Shaping a nanobody against CsgC

The target was the curli assembly protein CsgC from Sphingomonadaceae, possibly just one domain of it. The site lay on its beta strands, where hydrophobic side chains mix with polar ones and arginines.

Target sequence: MGAMRWMILPLAILSGATPMHAKPKPARPVEAVLTPQGDMDVLTVRGLSPVAVTGSYALRVISGAHAGNQAVQRGRVHLAANQPATFVTLRLTQFQSAELTVQIDGQPGYDQRVTPAR

Starting nanobody: EVQLVESGGGLVQAGDSLRLSCTASGRTISTPTVAWFRQAPGKEREFVSVIRWSDGDTDYADSVRGRFSISADSAKNTVYLQMNSLKPEDTAVYYCAVMPFDIIDGASNPDAYAHWGQGTQVTVSS

The predicted pose of the binder on its target:
């Protein structure tokens, strides 16, 4: 019976194709985007994720020269899969720096720092 | 921290007018955004109106546009909501909310606000 031709080995070839769907998820679905506008800045907090996620963010803005001159804007994150969202768009004057802190439910938190170009 | 106190609510008849006040205590924010929201029983909070103190720019929910007017008095650190031509569907607890930034977009989302007053009841009977 040396004519039994069904080499069961095509299975090994298919196993190599299976791992390609094991791609990493987006690490940072929420971001701050800074757009200069003359002597002001426009800061947008926006989101996009390939899977639905929930969470929260906090945006701490440091302005002016005096100590303790900071303000915090907070919001909830509700993103549907592949649907872009804008959470807030702010106009900032005399902006020194901002730090966005994001917590996506079930994931480690992360930070993003933005500074004006001057 | 900022503390917000709403006042001016009450019971009125359909067609009446009422003026709500929102007074902030604590630190004055030179370019704050102040919004009014309302919540009827069994419903989620819905946006009513917003004002930016820096330029006086305003916006309104479609359901109140032309009937309600938002304004600010910086000397009194107070924002007003003038409500004209009131309808029974305007019955709700009215809340003011503040953020310390000059907002361009996202003002209608209650999730964008972390500082809220305790609310004032408005009841409009038919």
């Amino acid at each position: 019976m040396g004519a039994m031709r069904w080499m069961i080995l095509p299975l090994a070839i298919l196993s190599g194709a299976t791992p390609m769907h094991a791609k990493p998820k987006p690490a940072r679905p929420v971001e701050a985007v800074l757009t200069p506008q003359g002597d002001m800045d426009v800061l947008t907090v926006r989101g996009l994720s390939p899977v639905a996620v929930t969470g929260s963010y906090a945006l701490r803005v440091i302005s002016g020269a005096h100590a303790g001159n900071q303000a915090v804007q907070r919001g909830r994150v509700h993103l549907a899969a592949n649907q872009p969202a804008t959470f807030v768009t702010l106009r900032l004057t005399q902006f020194q720096s901002a730090e966005l802190t994001v917590q996506i439910d079930g994931q480690p938190g992360y930070d993003q720092r933005v500074t004006p170009a001057r | 921290e900022v503390q917000l106190v709403e006042s001016g609510g009450g019971l009125v008849q359909a067609g009446d007018s009422l003026r709500l006040s929102c007074t902030a205590s604590g630190r004055t924010i030179s370019t704050p955004t102040v919004a009014w929201f309302r919540q009827a029983p069994g419903k989620e909070r819905e946006f009513v109106s917003v004002i930016r103190w820096s330029d006086g720019d305003t916006d309104y929910a479609d359901s109140v546009r032309g009937r309600f007017s938002i304004s600010a008095d910086s000397a009194k650190n107070t924002v007003y909501l003038q409500m004209n031509s009131l309808k029974p569907e305007d019955t709700a607890v009215y809340y003011c909310a503040v953020m310390p930034f000059d907002i361009i977009d996202g003002a209608s989302n209650p999730d964008a606000y972390a500082h809220w007053g305790q609310g004032t009841q408005v009841t409009v009977s038919s």

Every structure and binding effect here was computed, and none was measured. Numbering runs sequentially along each chain, without an antibody scheme.

The nanobody began by gripping the site mainly with its CDR3 loop, home to every edited position from 99 upward. Each step was made on the best design so far, the parent. Swapped residues are always the binder's.

1. We begin with arginine 27 to asparagine and aspartate 111 to asparagine. Versus the parent, this variant was predicted to be the weaker binder. Arg27, in CDR1, had no steady contact, while Asp111 lay against the target's Arg76. Losing a negative charge there may have hurt, but the variant could not be placed with confidence.

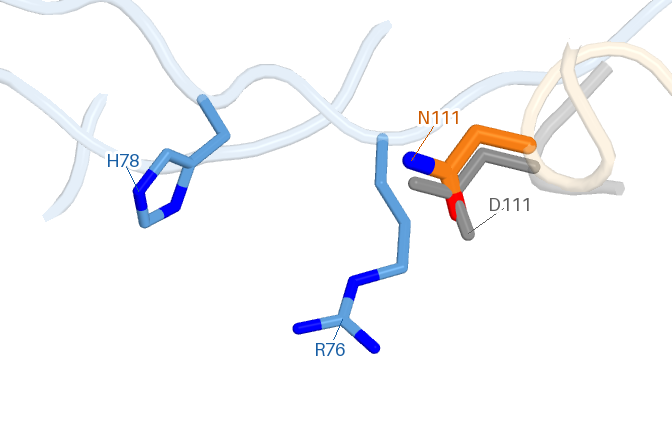
Aspartate 111 to asparagine near Arg76 and His78, with the old side chain gray, the new one orange and target residues blue. These views use one predicted model apiece and draw its polar contacts as dashes; some don't hold up in repeat predictions, and the text doesn't count them.

2. Next came aspartate 102 to asparagine and aspartate 105 to tyrosine. The predicted effect on binding was strongly unfavorable. Asp102 had formed a salt bridge and a backbone hydrogen bond with the target's Arg91, and Asp105 a backbone bond with its Thr89. No reliable pose emerged, though a neutral amide could not have kept that salt bridge.

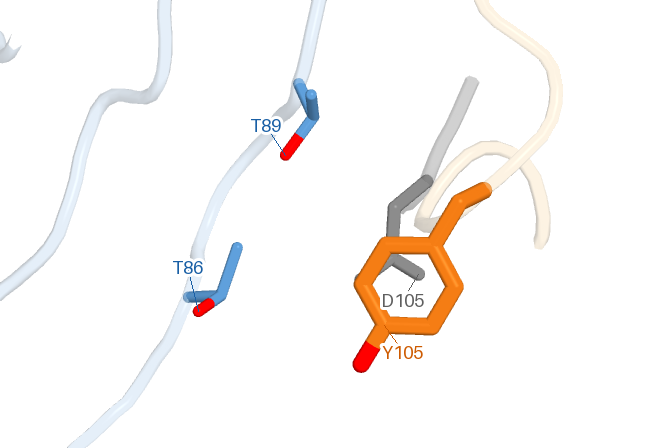
Aspartate 105 to tyrosine near the target's Thr86 and Thr89, overlaid on the parent's pose.

3. After proline 100 to isoleucine and aspartate 105 to asparagine, the binder showed a large loss in predicted affinity. Pro100 had rested on the target's Ala71, and Asp105 had bonded to Thr89. With the new pose uncertain, contacts could not explain the loss.

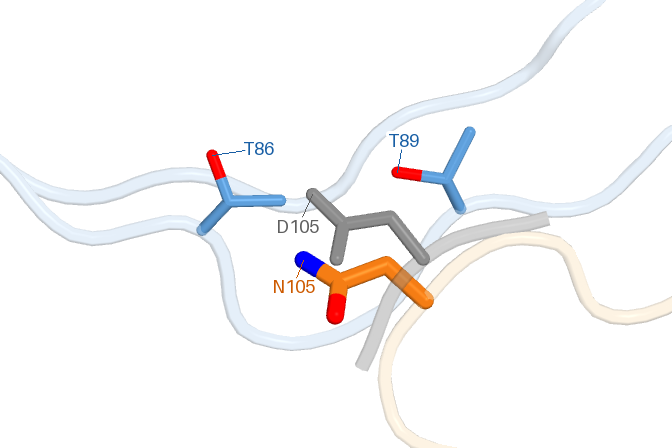
Aspartate 105 to asparagine near the target's Thr86 and Thr89.

4. Applied to the parent, aspartate 102 to tryptophan and isoleucine 104 to tryptophan strongly disfavored computed binding. Ile104 had nestled among the target's Val42, Thr89, Leu90 and Arg91. No dependable pose was found; plausibly, two bulky rings crowded the strand while the acid facing Arg91 disappeared.

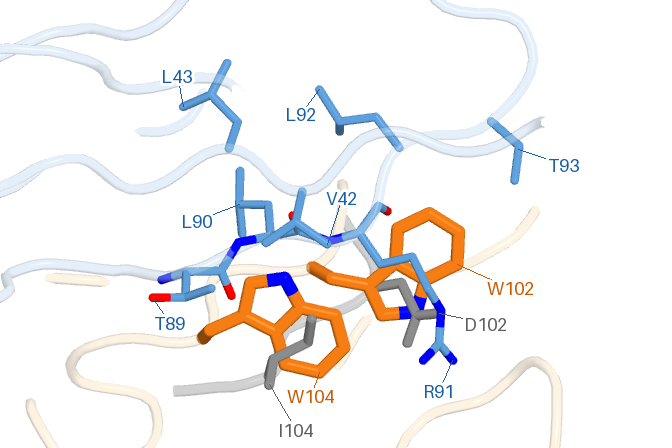
Tryptophans at 102 and 104 near the target's Val42, Thr89 and Arg91, overlaid on the parent's pose.

5. Aspartate 102 to glutamate with aspartate 105 to isoleucine appeared to improve predicted binding. Glu102 kept every interaction with the target's Arg91. Ile105 kept the backbone bond to Thr89 and added packing on Thr86 and Thr89, whose methyl groups probably suited a hydrophobic neighbor. The pose shifted, bringing the binder's Met99 onto Leu90 and drawing its Phe101 from Val72, Gln73 and Leu90 toward Asn69. This became the parent.

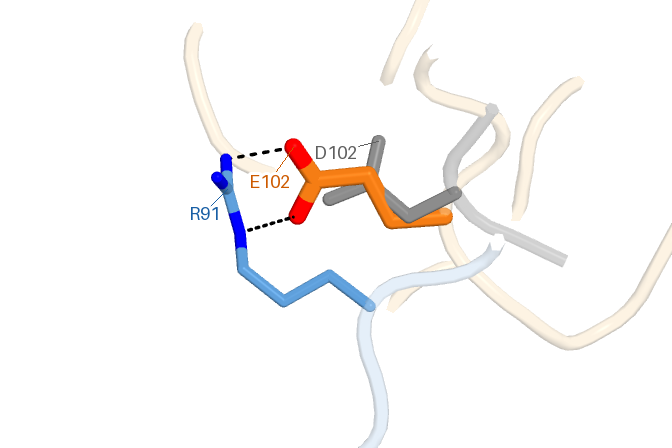
Aspartate 102 to glutamate beside the target's Arg91.

6. Incorporating isoleucine 104 to threonine and aspartate 111 to asparagine was expected to reduce affinity sharply. Ile104 had lain against the target's Thr89 and Arg91, and Asp111 had contacted Gln73 and Gly75. Less hydrophobic surface or a missing charge might have been responsible, but there was no trustworthy pose to consult.

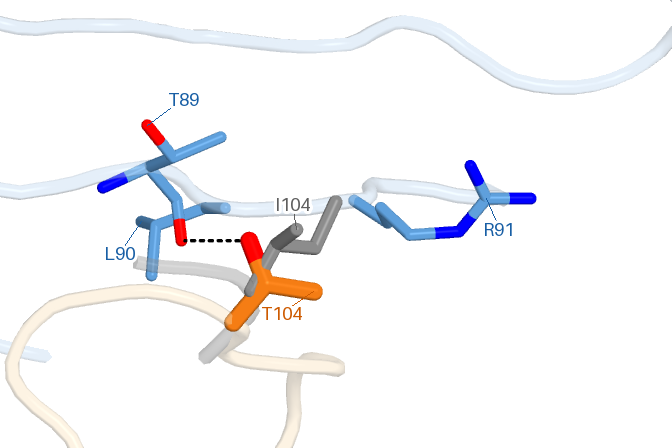
Isoleucine 104 to threonine near the target's Thr89, Leu90 and Arg91.

7. This step combined phenylalanine 101 to valine and alanine 112 to serine. Versus the parent, it was probably the stronger binder, by prediction. Phe101 had spread over the target's Val61, Asn69, Ala71 and Leu92; in a shifted pose, Val101 sat on Leu90 and Leu92. Ser112, like the alanine, only grazed the target. A compact side chain may have seated better on the leucines. Both swaps were carried forward.

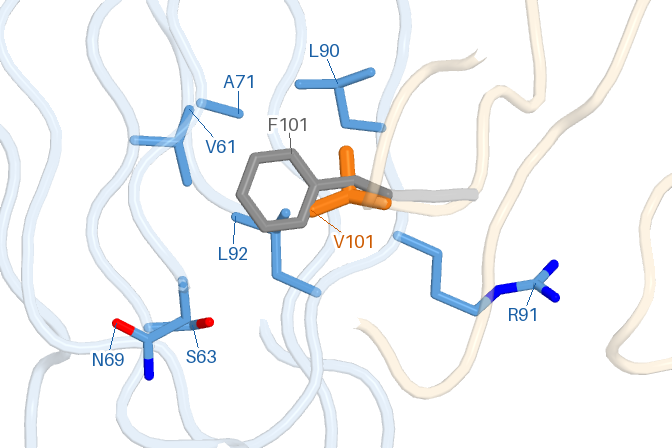
Phenylalanine 101 to valine near the target's Val61, Ala71, Leu90 and Leu92.

8. For serine 30 to threonine and isoleucine 103 to leucine, the computed effect on binding was very unfavorable. Position 30, in CDR1, lost a faint touch on the target's Thr93, while Leu103 still met Leu90. The pose moved, and the binder's Asp111 left Gln73 and Gly75, though contacts formed elsewhere. These changes hardly explained so large a drop.

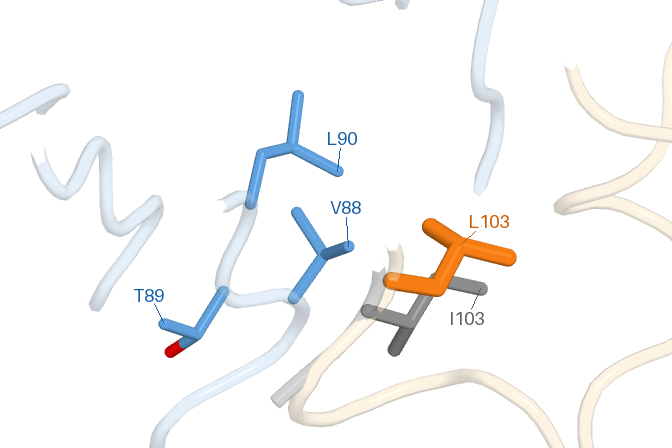
Isoleucine 103 to leucine near the target's Val88, Thr89 and Leu90.

9. After methionine 99 to glutamine and serine 112 to proline, modelled affinity fell far below the parent's. Met99 had covered the target's Ala71, Gln73 and Leu90; polar Gln99 merely brushed the first two. Pro112 reached Val88, but neighboring Asp111 lost its backbone bond to Gln73. Lost hydrophobic packing or a stiffened loop could have been the cost.

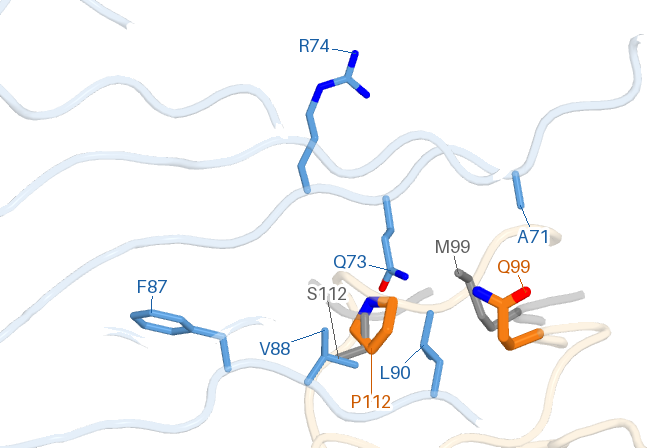
Methionine 99 to glutamine and serine 112 to proline near the target's Ala71, Gln73, Val88 and Leu90.

10. Applied to the parent, serine 30 to arginine and isoleucine 104 to threonine disfavored predicted binding. Arg30 found no lasting partner. In a shifted pose, Thr104 gained a hydrogen bond to the target's Thr89 backbone but stopped packing on Val42 and Thr89. Polar bonding seemed a poor substitute for hydrophobic contact here.

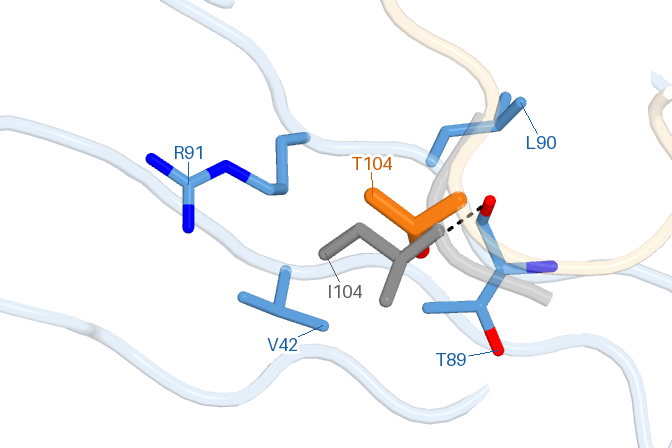
Isoleucine 104 to threonine near the target's Val42, Thr89 and Arg91.

11. Methionine 99 to isoleucine with proline 100 to tyrosine appeared, in the modelling, to improve binding. Ile99 retained only the target's Gln73, and position 100 traded packing on Ala71 for a backbone hydrogen bond to Asn69. As the pose shifted, the binder's Asp55, in CDR2, regained a salt bridge with Arg91, and its Ser112 bonded to Gln73 in place of Asp111. The benefit may have come from this reseating. This became the parent.

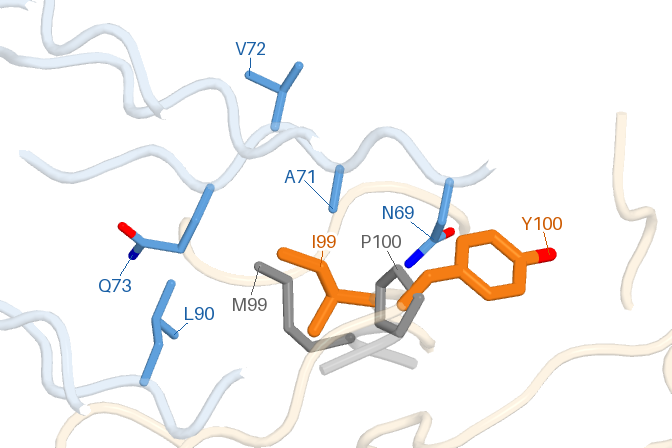
Methionine 99 to isoleucine and proline 100 to tyrosine near the target's Asn69, Ala71 and Gln73.

12. Incorporating isoleucine 105 to valine and serine 112 to alanine greatly reduced computed affinity. The pose moved. Shorter Val105 held the target's Thr89 but no longer reached Thr86, and Ala112 touched Gln73 without the serine's hydrogen bond. Either small deletion could have mattered.

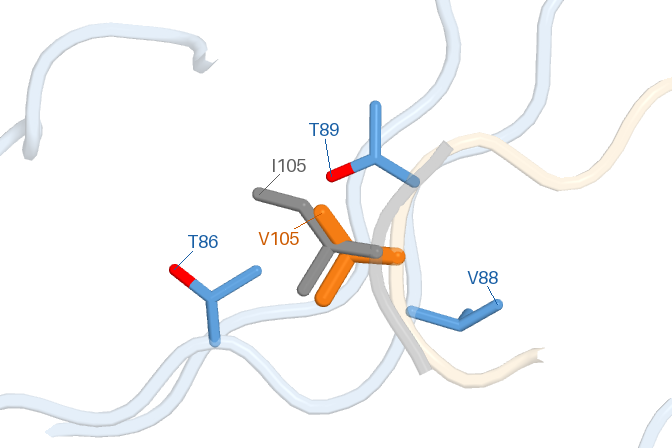
Isoleucine 105 to valine near the target's Thr86, Val88 and Thr89.

13. Then came isoleucine 104 to valine and isoleucine 105 to threonine. Versus the parent, this was predicted to be about as good a binder. Val104 preserved the isoleucine's contacts. Thr105 gave up the target's Thr86 but added hydrogen bonds to Thr89, perhaps compensating, while the binder's Asp55 lost its salt bridge. The parent stayed.

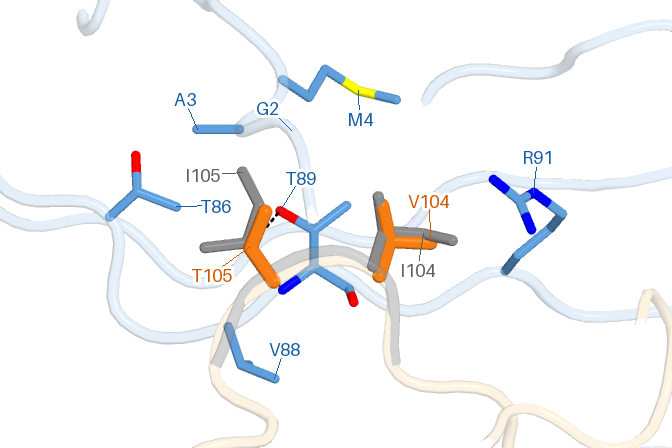
Isoleucine 104 to valine and isoleucine 105 to threonine near the target's Thr86, Thr89 and Arg91.

14. For glutamate 102 to glutamine and serine 112 to leucine, the expected effect on binding was severely unfavorable. The swaps removed the charge paired with the target's Arg91 and the hydroxyl bonded to Gln73. Both were plausible causes, although the pose was too uncertain to tell.

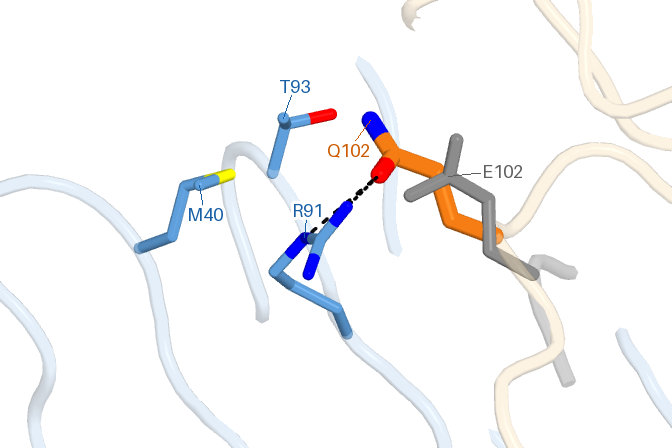
Glutamate 102 to glutamine near the target's Met40, Arg91 and Thr93.

15. After valine 101 to tryptophan and serine 112 to leucine, predicted affinity dropped steeply. Trp101 added the target's Val61 and Ala71 to the two leucines, and Leu112 traded a hydrogen bond for packing on Gln73 and Val88. Meanwhile, the binder lost its Asp55 and Asp111 salt bridges, to Arg91 and Arg76, and its Tyr100 bond to Asn69. Extra bulk apparently came at the expense of polar contacts.

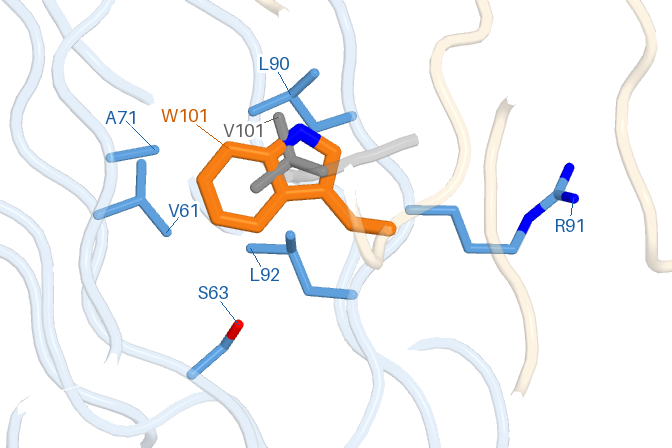
Valine 101 to tryptophan near the target's Val61, Ala71, Leu90 and Leu92.

16. Applied to the parent, isoleucine 103 to leucine and glycine 106 to arginine heavily disfavored modelled binding. Ile103 had rested on the target's Leu90, and Gly106 had skimmed Phe87. No convincing pose emerged. Leu103 had now accompanied two large losses, hinting that isoleucine's beta branching helped this stretch lie as a strand.

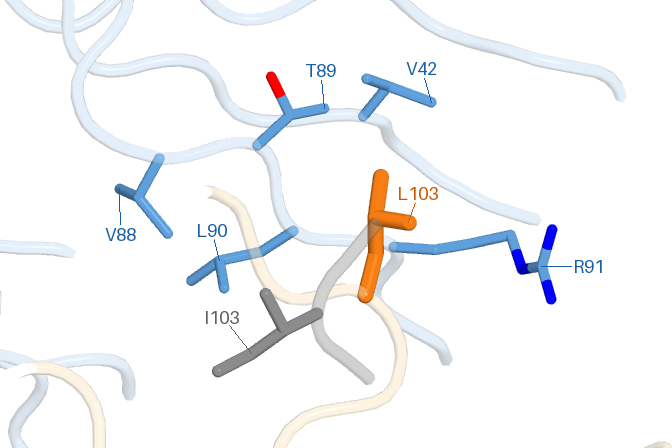
Isoleucine 103 to leucine near the target's Val88 and Leu90, overlaid on the parent's pose.

The best design was the one from step 11, which also carried the swaps of steps 5 and 7. It was predicted to bind far better than the start, with a confidently modelled interface.

Final nanobody: EVQLVESGGGLVQAGDSLRLSCTASGRTISTPTVAWFRQAPGKEREFVSVIRWSDGDTDYADSVRGRFSISADSAKNTVYLQMNSLKPEDTAVYYCAVIYVEIIIGASNPDSYAHWGQGTQVTVSS

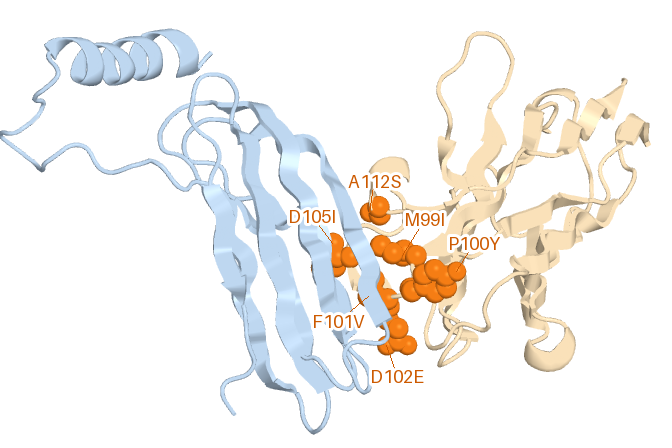
The final complex, target pale blue and binder pale orange, with side chains that differ from the start as orange spheres.

So what did this target want? Swaps always came in pairs, so single-position lessons remain inferences. The predictions favored a CDR3 running along the target's strand, with binder positions 102, 104 and 105 making backbone bonds to Arg91 and Thr89. They favored an acid at 102 facing Arg91, and beta-branched residues around it: valine at 101 on Leu90 and Leu92, isoleucine at 103 on Leu90, and isoleucines at 104 and 105, where valine and threonine together did about as well. On the other strand, the binder's Ile99 and Ser112 met Gln73, its Tyr100 bonded to Asn69, and its Asp111 paired with Arg76.

The predictions argued against removing the acid at 102 or 111, and against tryptophan at 101 or 104, leucine at 103, threonine at 104, and leucine or proline at 112.